Scientist: What surface does the binder cover on this target, an IPExxxVDY family protein from unclassified Bacteroidota?

The target sequence is MKKKVIKLQINTEFKLIGIVSRLSAYKLSWLFNKEINTEFKQTHDLVLKSPGKDKVFVVFESDTNKDVTYRLIENKNDSGTLIRQLSNVDFLLKIDGGFSDKNIEHLIKKMRSIDDIIASLSIDILTLKQKEISLLN

The starting minibinder is MSEEERKRAAKKFLEQLYELLELGKKKKLSYGDFERVITIFVEQFPELRAQYPETVEEVLEEYKKWVKAQ

Folding the sequences together gives this model.
């Protein structure tokens, strides 16, 4: 471990789901806790510093088991957009840990069955810029 | 990418495109919301989007007609 770990460790091992919904982050996190048995709790906001006005995005995190961590991240609000190439996506669900493609497909189908979720889609993180990926770590 | 992998990716892309069409009808999305969803999807697959532009347009047009018939 004598390499420059910080410079070589942009984490690309997570899965990302884009969510389209008019719900608030607070209501969406509550709905996920109810419908898909997560334990989302609000954590530190994600803040993008900019001249004039910072962009602030609400974040919820769930550690329902030690193998998988969920992070629900607001992508759009009145302060701006976090991942600009994903400007059509309202929320991002980041999934860290041992989560198979089959499990992702199952989760997407479950979210699609919820009336207040307009859509959920897998996002290929390899289409994102390196600095965008780092914002999600 | 092998020829088999390319064919499998194209099949999956087309299948997912029509799944989104069915999802839009089931949820009774506005055309604007449906177009937004399709845009998110196809932007994940730029080469396949370029290979099947007419199919993408057909899905959008079919949904537009479906909305008007509601």
């Amino acid at each position: 471990m004598k390499k420059k770990v910080i410079k070589l460790q942009i984490n690309t091992e997570f899965k990302l789901i884009g969510i389209v919904s008019r719900l608030s982050a607070y209501k969406l996190s509550w709905l996920f806790n109810k419908e898909i048995n997560t334990e989302f709790k609000q954590t530190h906001d994600l803040v993008l510093k900019s001249p004039g006005k910072d962009k602030v995005f609400v974040v919820f995190e769930s550690d329902t088991n030690k193998d998988v961590t969920y992070r629900l991240i607001e992508n759009k609000n009145d302060s701006g957009t976090l991942i600009r190439q994903l400007s059509n996506v309202d929320f991002l669900l980041k999934i860290d840990g041992g989560f198979s493609d089959k499990n992702i497909e199952h989760l997407i189908k479950k979210m699609r069955s919820i009336d207040d979720i307009i859509a959920s889609l897998s996002i290929d993180i390899l289409t994102l810029k390196q600095k965008e990926i780092s914002l999600l770590n | 990418m092998s020829e088999e992998e390319r064919k499998r990716a194209a099949k999956k892309f087309l299948e997912q495109l029509y799944e989104l069409l069915e999802l839009g009808k089931k949820k009774k999305l506005s055309y604007g919301d449906f177009e937004r969803v399709i845009t998110i999807f196809v932007e994940q697959f730029p080469e396949l989007r370029a290979q099947y532009p007419e199919t993408v347009e057909e899905v959008l047009e079919e949904y537009k007609k479906w909305v008007k018939a509601q």

Colleague: It covers a hydrophobic strand carrying Ile118, Ala119 and Leu121, bordered by exposed backbone and the charged Arg22, Asp90 and Arg112. The binder meets it mainly with its first two helices. All structures and binding effects here are computed predictions rather than measurements.

Scientist: What does R36K/Q44E do in the binder's second helix?

Colleague: It ranks far worse than the start. Arg36 forms a salt bridge with the target's Asp90 and a hydrogen bond to the backbone of Asn88. Lys36 still rests on Asn88 but makes neither bond. Glu44 keeps the contacts of Gln44, so suspicion falls on the lysine, though neither substitution is isolated.

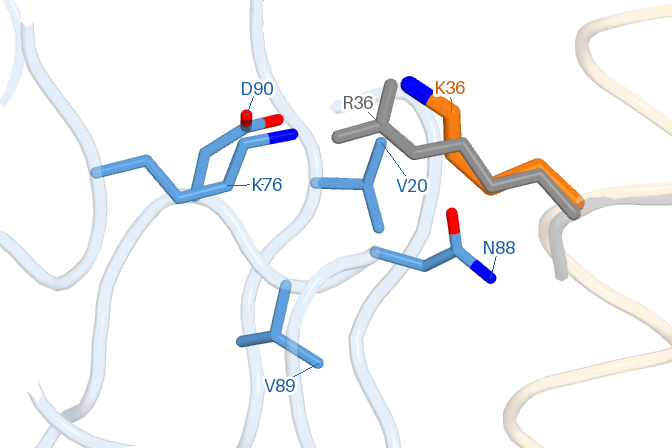
R36K near target Asn88 and Asp90, with the old side chain gray, the new one orange and target residues blue. These views use one predicted model apiece and draw its polar contacts as dashes; only those that persist from model to model count as bonds in the text.

Scientist: And F41H/E47A?

Colleague: This design ranks better and becomes the incumbent. Phe41, in the second helix, lies against the target's Leu121, which His41 only grazes. Position 47, in the third helix, has no steady target contact either way. The contacts don't explain the gain.

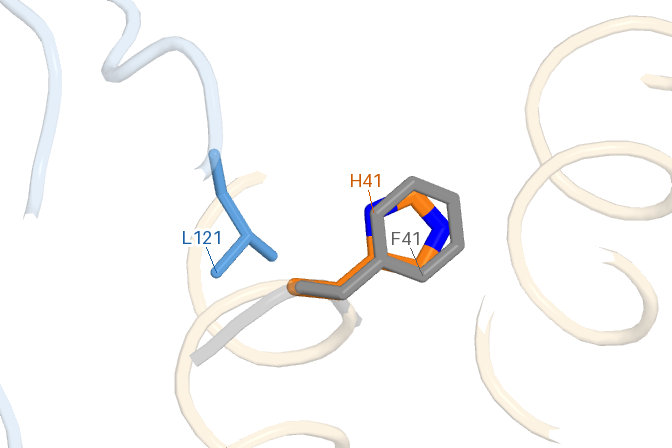
F41H beside target Leu121.

Scientist: With those carried forward, how does K27N/Q44N fare?

Colleague: By the model, it is far less likely to bind, and no reliable complex emerges. In the incumbent's first helix, Lys27 hydrogen-bonds to the target backbone at Arg112, Ile114 and Ile117, while Gln44 does so at Ser122 and Asp124. The shorter asparagines may not reach.

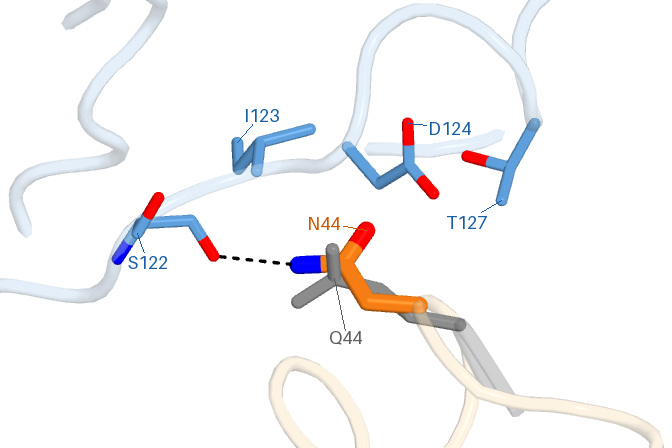
Q44N near target Ser122, Ile123 and Asp124.

Scientist: What about R36Q/I40L?

Colleague: It ranks far worse, with its placement on the target uncertain. Neutral glutamine cannot replace Arg36's salt bridge to Asp90. One turn along the helix, Ile40 nestles against the target's Asn88, Val89 and Leu121, where leucine's different branching might fit poorly.

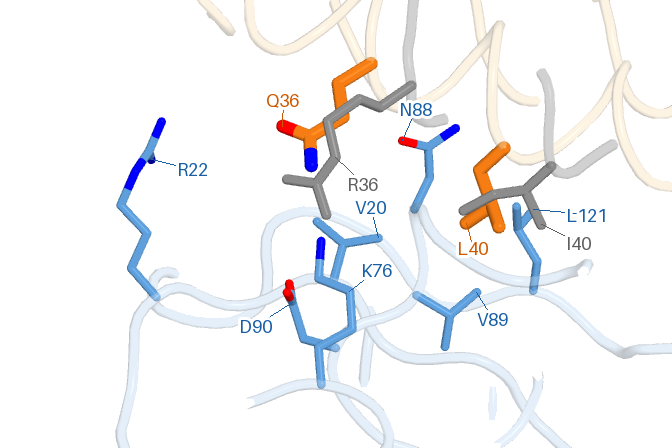
R36Q and I40L near target Asn88, Val89, Asp90 and Leu121.

Scientist: How does L23M/I40T compare?

Colleague: The model makes it much less likely to bind. Met23, in the first helix, keeps leucine's contact with the target's Arg112 and adds Ala119. The smaller, more polar Thr40 retains Leu121 but loses Asn88 and Val89. That lost packing is the more plausible cause.

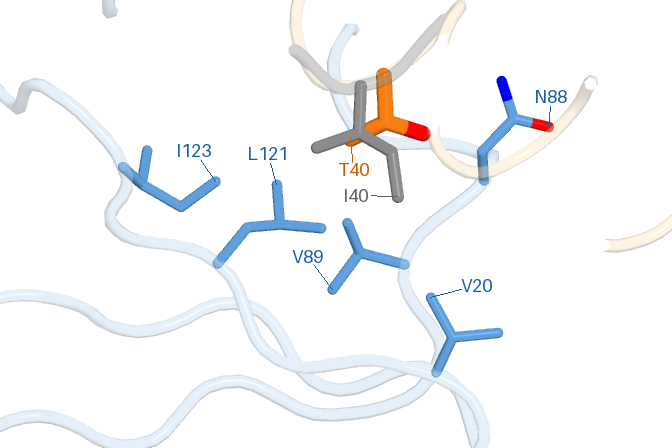
I40T among target Asn88, Val89 and Leu121.

Scientist: What comes of L23V/L29Y/R36L?

Colleague: A far worse ranking, without a dependable pose. Valine shortens the side chain that lies on the target's Arg112. Tyrosine enlarges the loop residue that covers Ile118, and Leu36 cannot make arginine's polar bonds. Any of these could contribute.

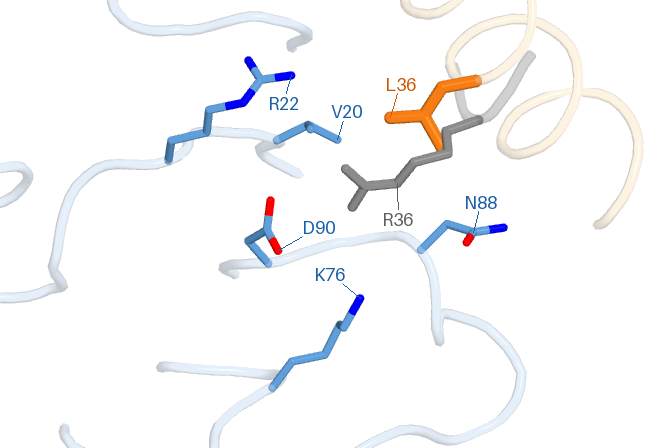
R36L near target Asn88 and Asp90.

Scientist: And L23W/K27R in the first helix?

Colleague: It too ranks far worse. Trp23 spreads from the target's Arg112 onto Ile118 and Ala119, and Arg27 adds a backbone hydrogen bond at Asp115. However, positions 27 and 29 both lose their packing on Ile118. The bulkier residues may displace a fit that matters more than the added contacts.

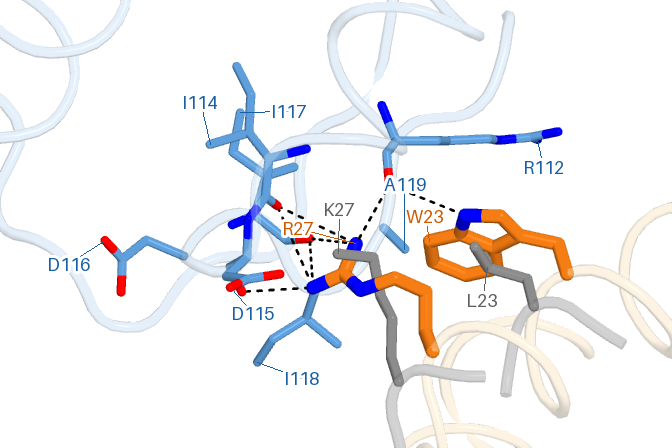
L23W and K27R near target Arg112, Asp115, Ile118 and Ala119.

Scientist: What happens with T39N/Q44L in the second helix?

Colleague: Binding becomes far less likely, by the model. Position 39 merely brushes the target's Asn88 before and after. Leu44 still lies on Ile123, but its hydrocarbon side chain cannot hydrogen-bond to the backbone of Ser122 and Asp124, which probably accounts for much of the drop.

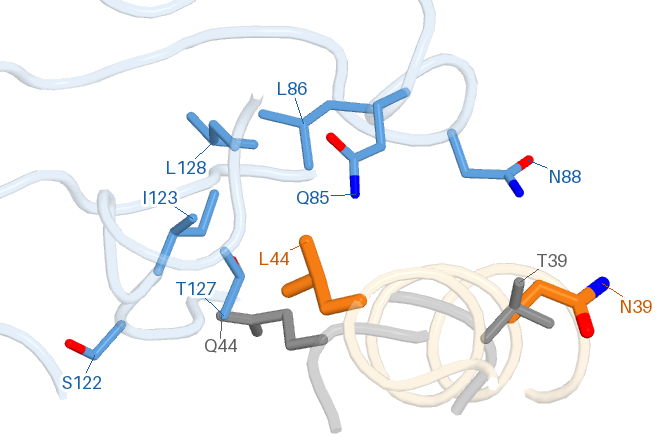
T39N and Q44L near target Asn88, Ser122 and Ile123.

Scientist: Where does E19N/L20F/R36K land?

Colleague: It ranks worse than the incumbent. In the first helix, Asn19 loses glutamate's faint contact with the target's Arg112, and Phe20 sits on Leu121 as leucine does. Lys36 again lacks the Asp90 salt bridge and Asn88 hydrogen bond, which suggests that positive charge alone cannot stand in for arginine's reach and geometry.

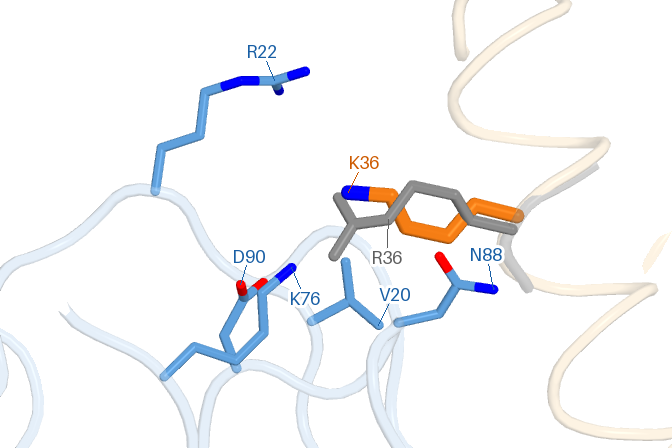
R36K near target Lys76, Asn88 and Asp90.

Scientist: What of E19D/L29Y/H41M?

Colleague: That design ranks far worse. Asp19 has no steady target contact, while Met41 restores packing on Leu121. Tyr29 keeps the target's Ile118 and gains a hydrogen bond to its backbone, but the binder's Lys27 no longer lies against that residue. The ring may crowd this corner, though the contacts leave the size of the drop unexplained.

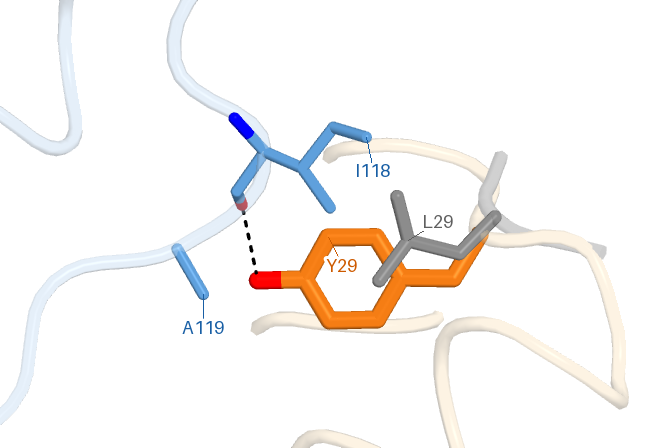
L29Y beside target Ile118 and Ala119.

Scientist: Suppose the substitutions are L29Y/I40V?

Colleague: The model finds binding far less likely and cannot place the binder with confidence. Tyrosine again puts a large ring by the target's Ile118. Valine, a carbon short of isoleucine, may underfill the space between Asn88, Val89 and Leu121.

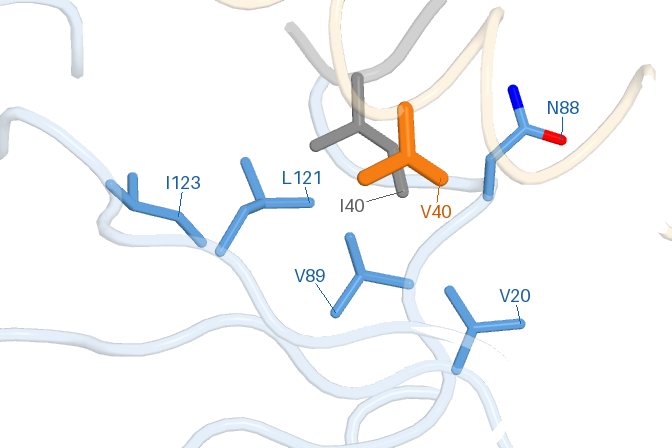
I40V among target Asn88, Val89 and Leu121.

Scientist: How about L29W/R49K/W66F?

Colleague: Its ranking is far worse. Trp29 packs against the target's Ile118 and Ala119 and bonds to the Ile118 backbone, while Lys27 loses its packing there, much as with tyrosine. Positions 49 and 66, in the third and fourth helices, make no steady target contact, but could affect the binder's own fold.

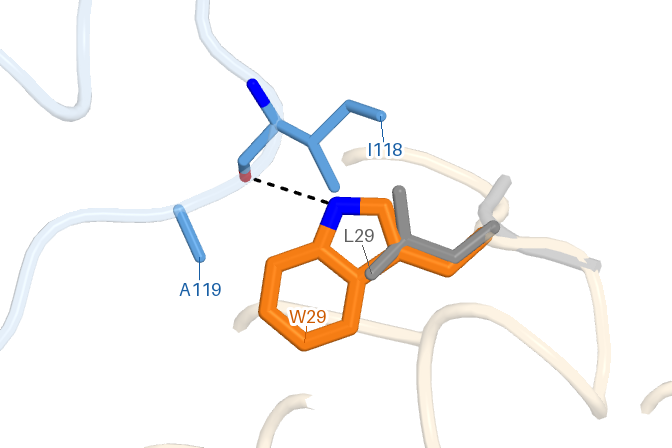
L29W beside target Ile118 and Ala119.

Scientist: What does E19K/L29R/D33E give?

Colleague: A design far less likely to bind, by the model, with no trustworthy pose. Lys19 puts positive charge near the target's Arg112, and Arg29 brings a charge to hydrophobic Ile118. Glu33, in the second helix, lengthens the aspartate that pairs with Arg22. The new positive charges look unsuitable, but their effects can't be separated.

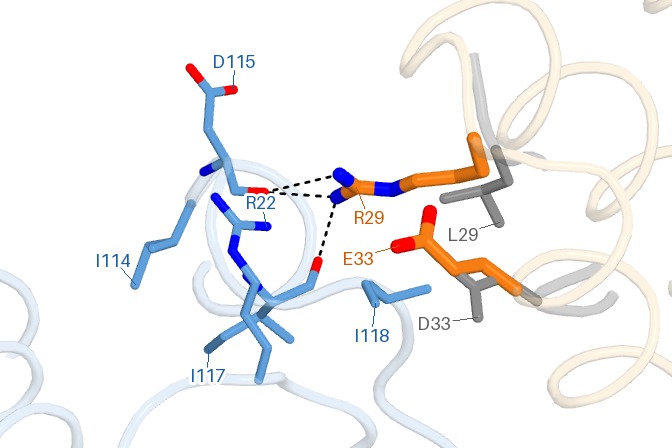
L29R and D33E near target Arg22 and Ile118.

Scientist: And E4A/Q16E/D33M?

Colleague: It ranks better, making it the new incumbent. In the first helix, position 4 stays clear of the target, while Glu16 forms a salt bridge with Arg112 where glutamine had no steady contact. Met33 gives up the Arg22 salt bridge but keeps packing on Ile118. Elsewhere, the binder's Leu23 gains Ala119 and its Phe45 gains Asp124, while Lys27 loses Ile118, so that loss is evidently tolerable. The new charge pair and a nonpolar neighbor for Ile118 may both help.

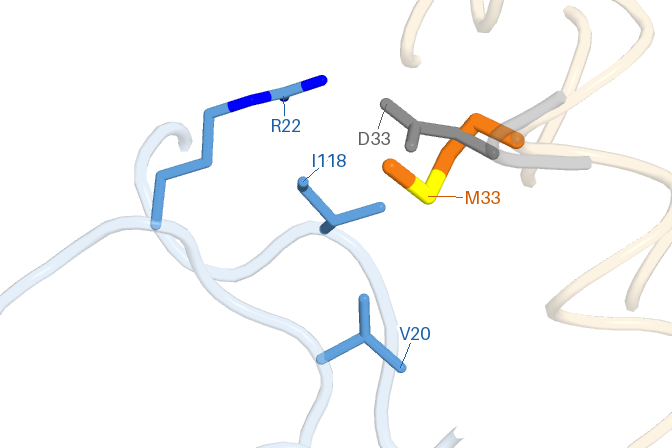
D33M near target Val20, Arg22 and Ile118.

Scientist: Building on that, what does L20N/I40F do?

Colleague: It ranks far worse. Polar Asn20 loses leucine's contact with the target's Leu121. Phe40 keeps Val89 and Leu121 and reaches Gly18, Val20 and Ile123, but leaves Asn88. The new contacts of Leu23 and Phe45 disappear, as does Gln44's bond to Ser122. The large ring may shift the binder out of position.

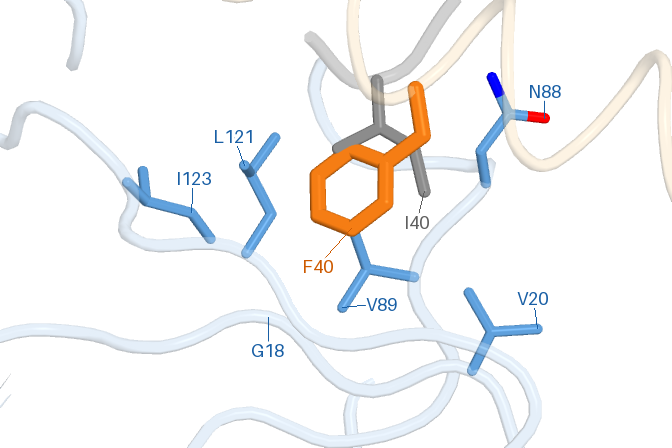
I40F among target Gly18, Val20, Val89, Leu121 and Ile123.

Scientist: And L20Q/V37I/I40E?

Colleague: The model rates it much less likely to bind and finds no convincing arrangement. Gln20 and Glu40 put polar groups where hydrophobic side chains cover the target's Leu121, and burying a charge is usually costly. Ile37, in the second helix, adds bulk where valine meets Ala119.

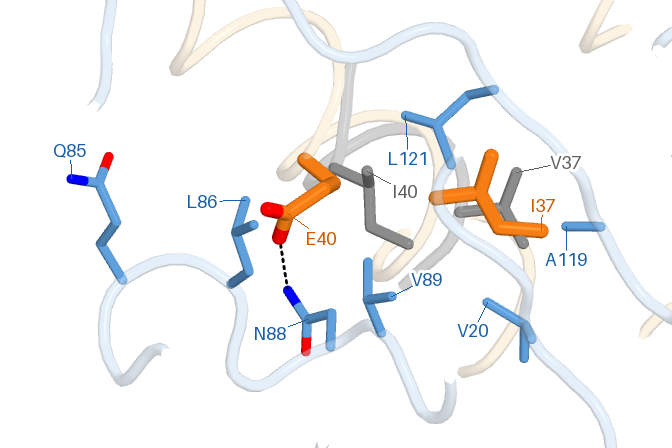
V37I and I40E near target Val89, Ala119 and Leu121.

Scientist: Which design is best overall?

Colleague: The one carrying E4A/Q16E/D33M/F41H/E47A. It ranks far better than the start, and its predicted interface is confident.

Its sequence is MSEAERKRAAKKFLEELYELLELGKKKKLSYGMFERVITIHVEQFPALRAQYPETVEEVLEEYKKWVKAQ

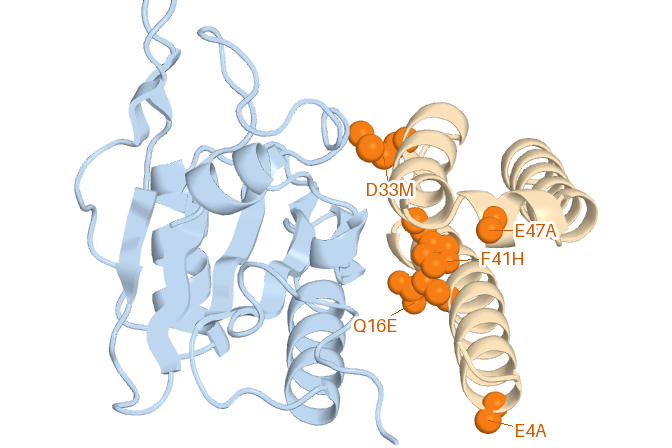
The final complex, with the target pale blue, the binder pale orange and side chains that differ from the start as orange spheres.

Scientist: So what does this target want from a binder?

Colleague: The predictions favor closely fitting aliphatic side chains over its hydrophobic surface: the binder's Leu20 on Leu121, Leu23 and Val37 on Ala119, Leu29 and Met33 on Ile118, and Ile40 between Asn88, Val89 and Leu121. Around these they favor long polar side chains: Lys27 and Gln44 bonding to target backbone, Arg36 engaging Asn88 and Asp90, and Glu16 and Glu19 pairing with Arg112.

They argue against replacing Arg36 or Ile40, putting large rings at 23 or 29, making position 20 polar, and shortening position 44 or removing its hydrogen bonding. Since every design combines substitutions, the case against any one is an inference. Extra contacts alone don't earn a better ranking, so the predictions favor adding interactions at the rim while preserving the central fit.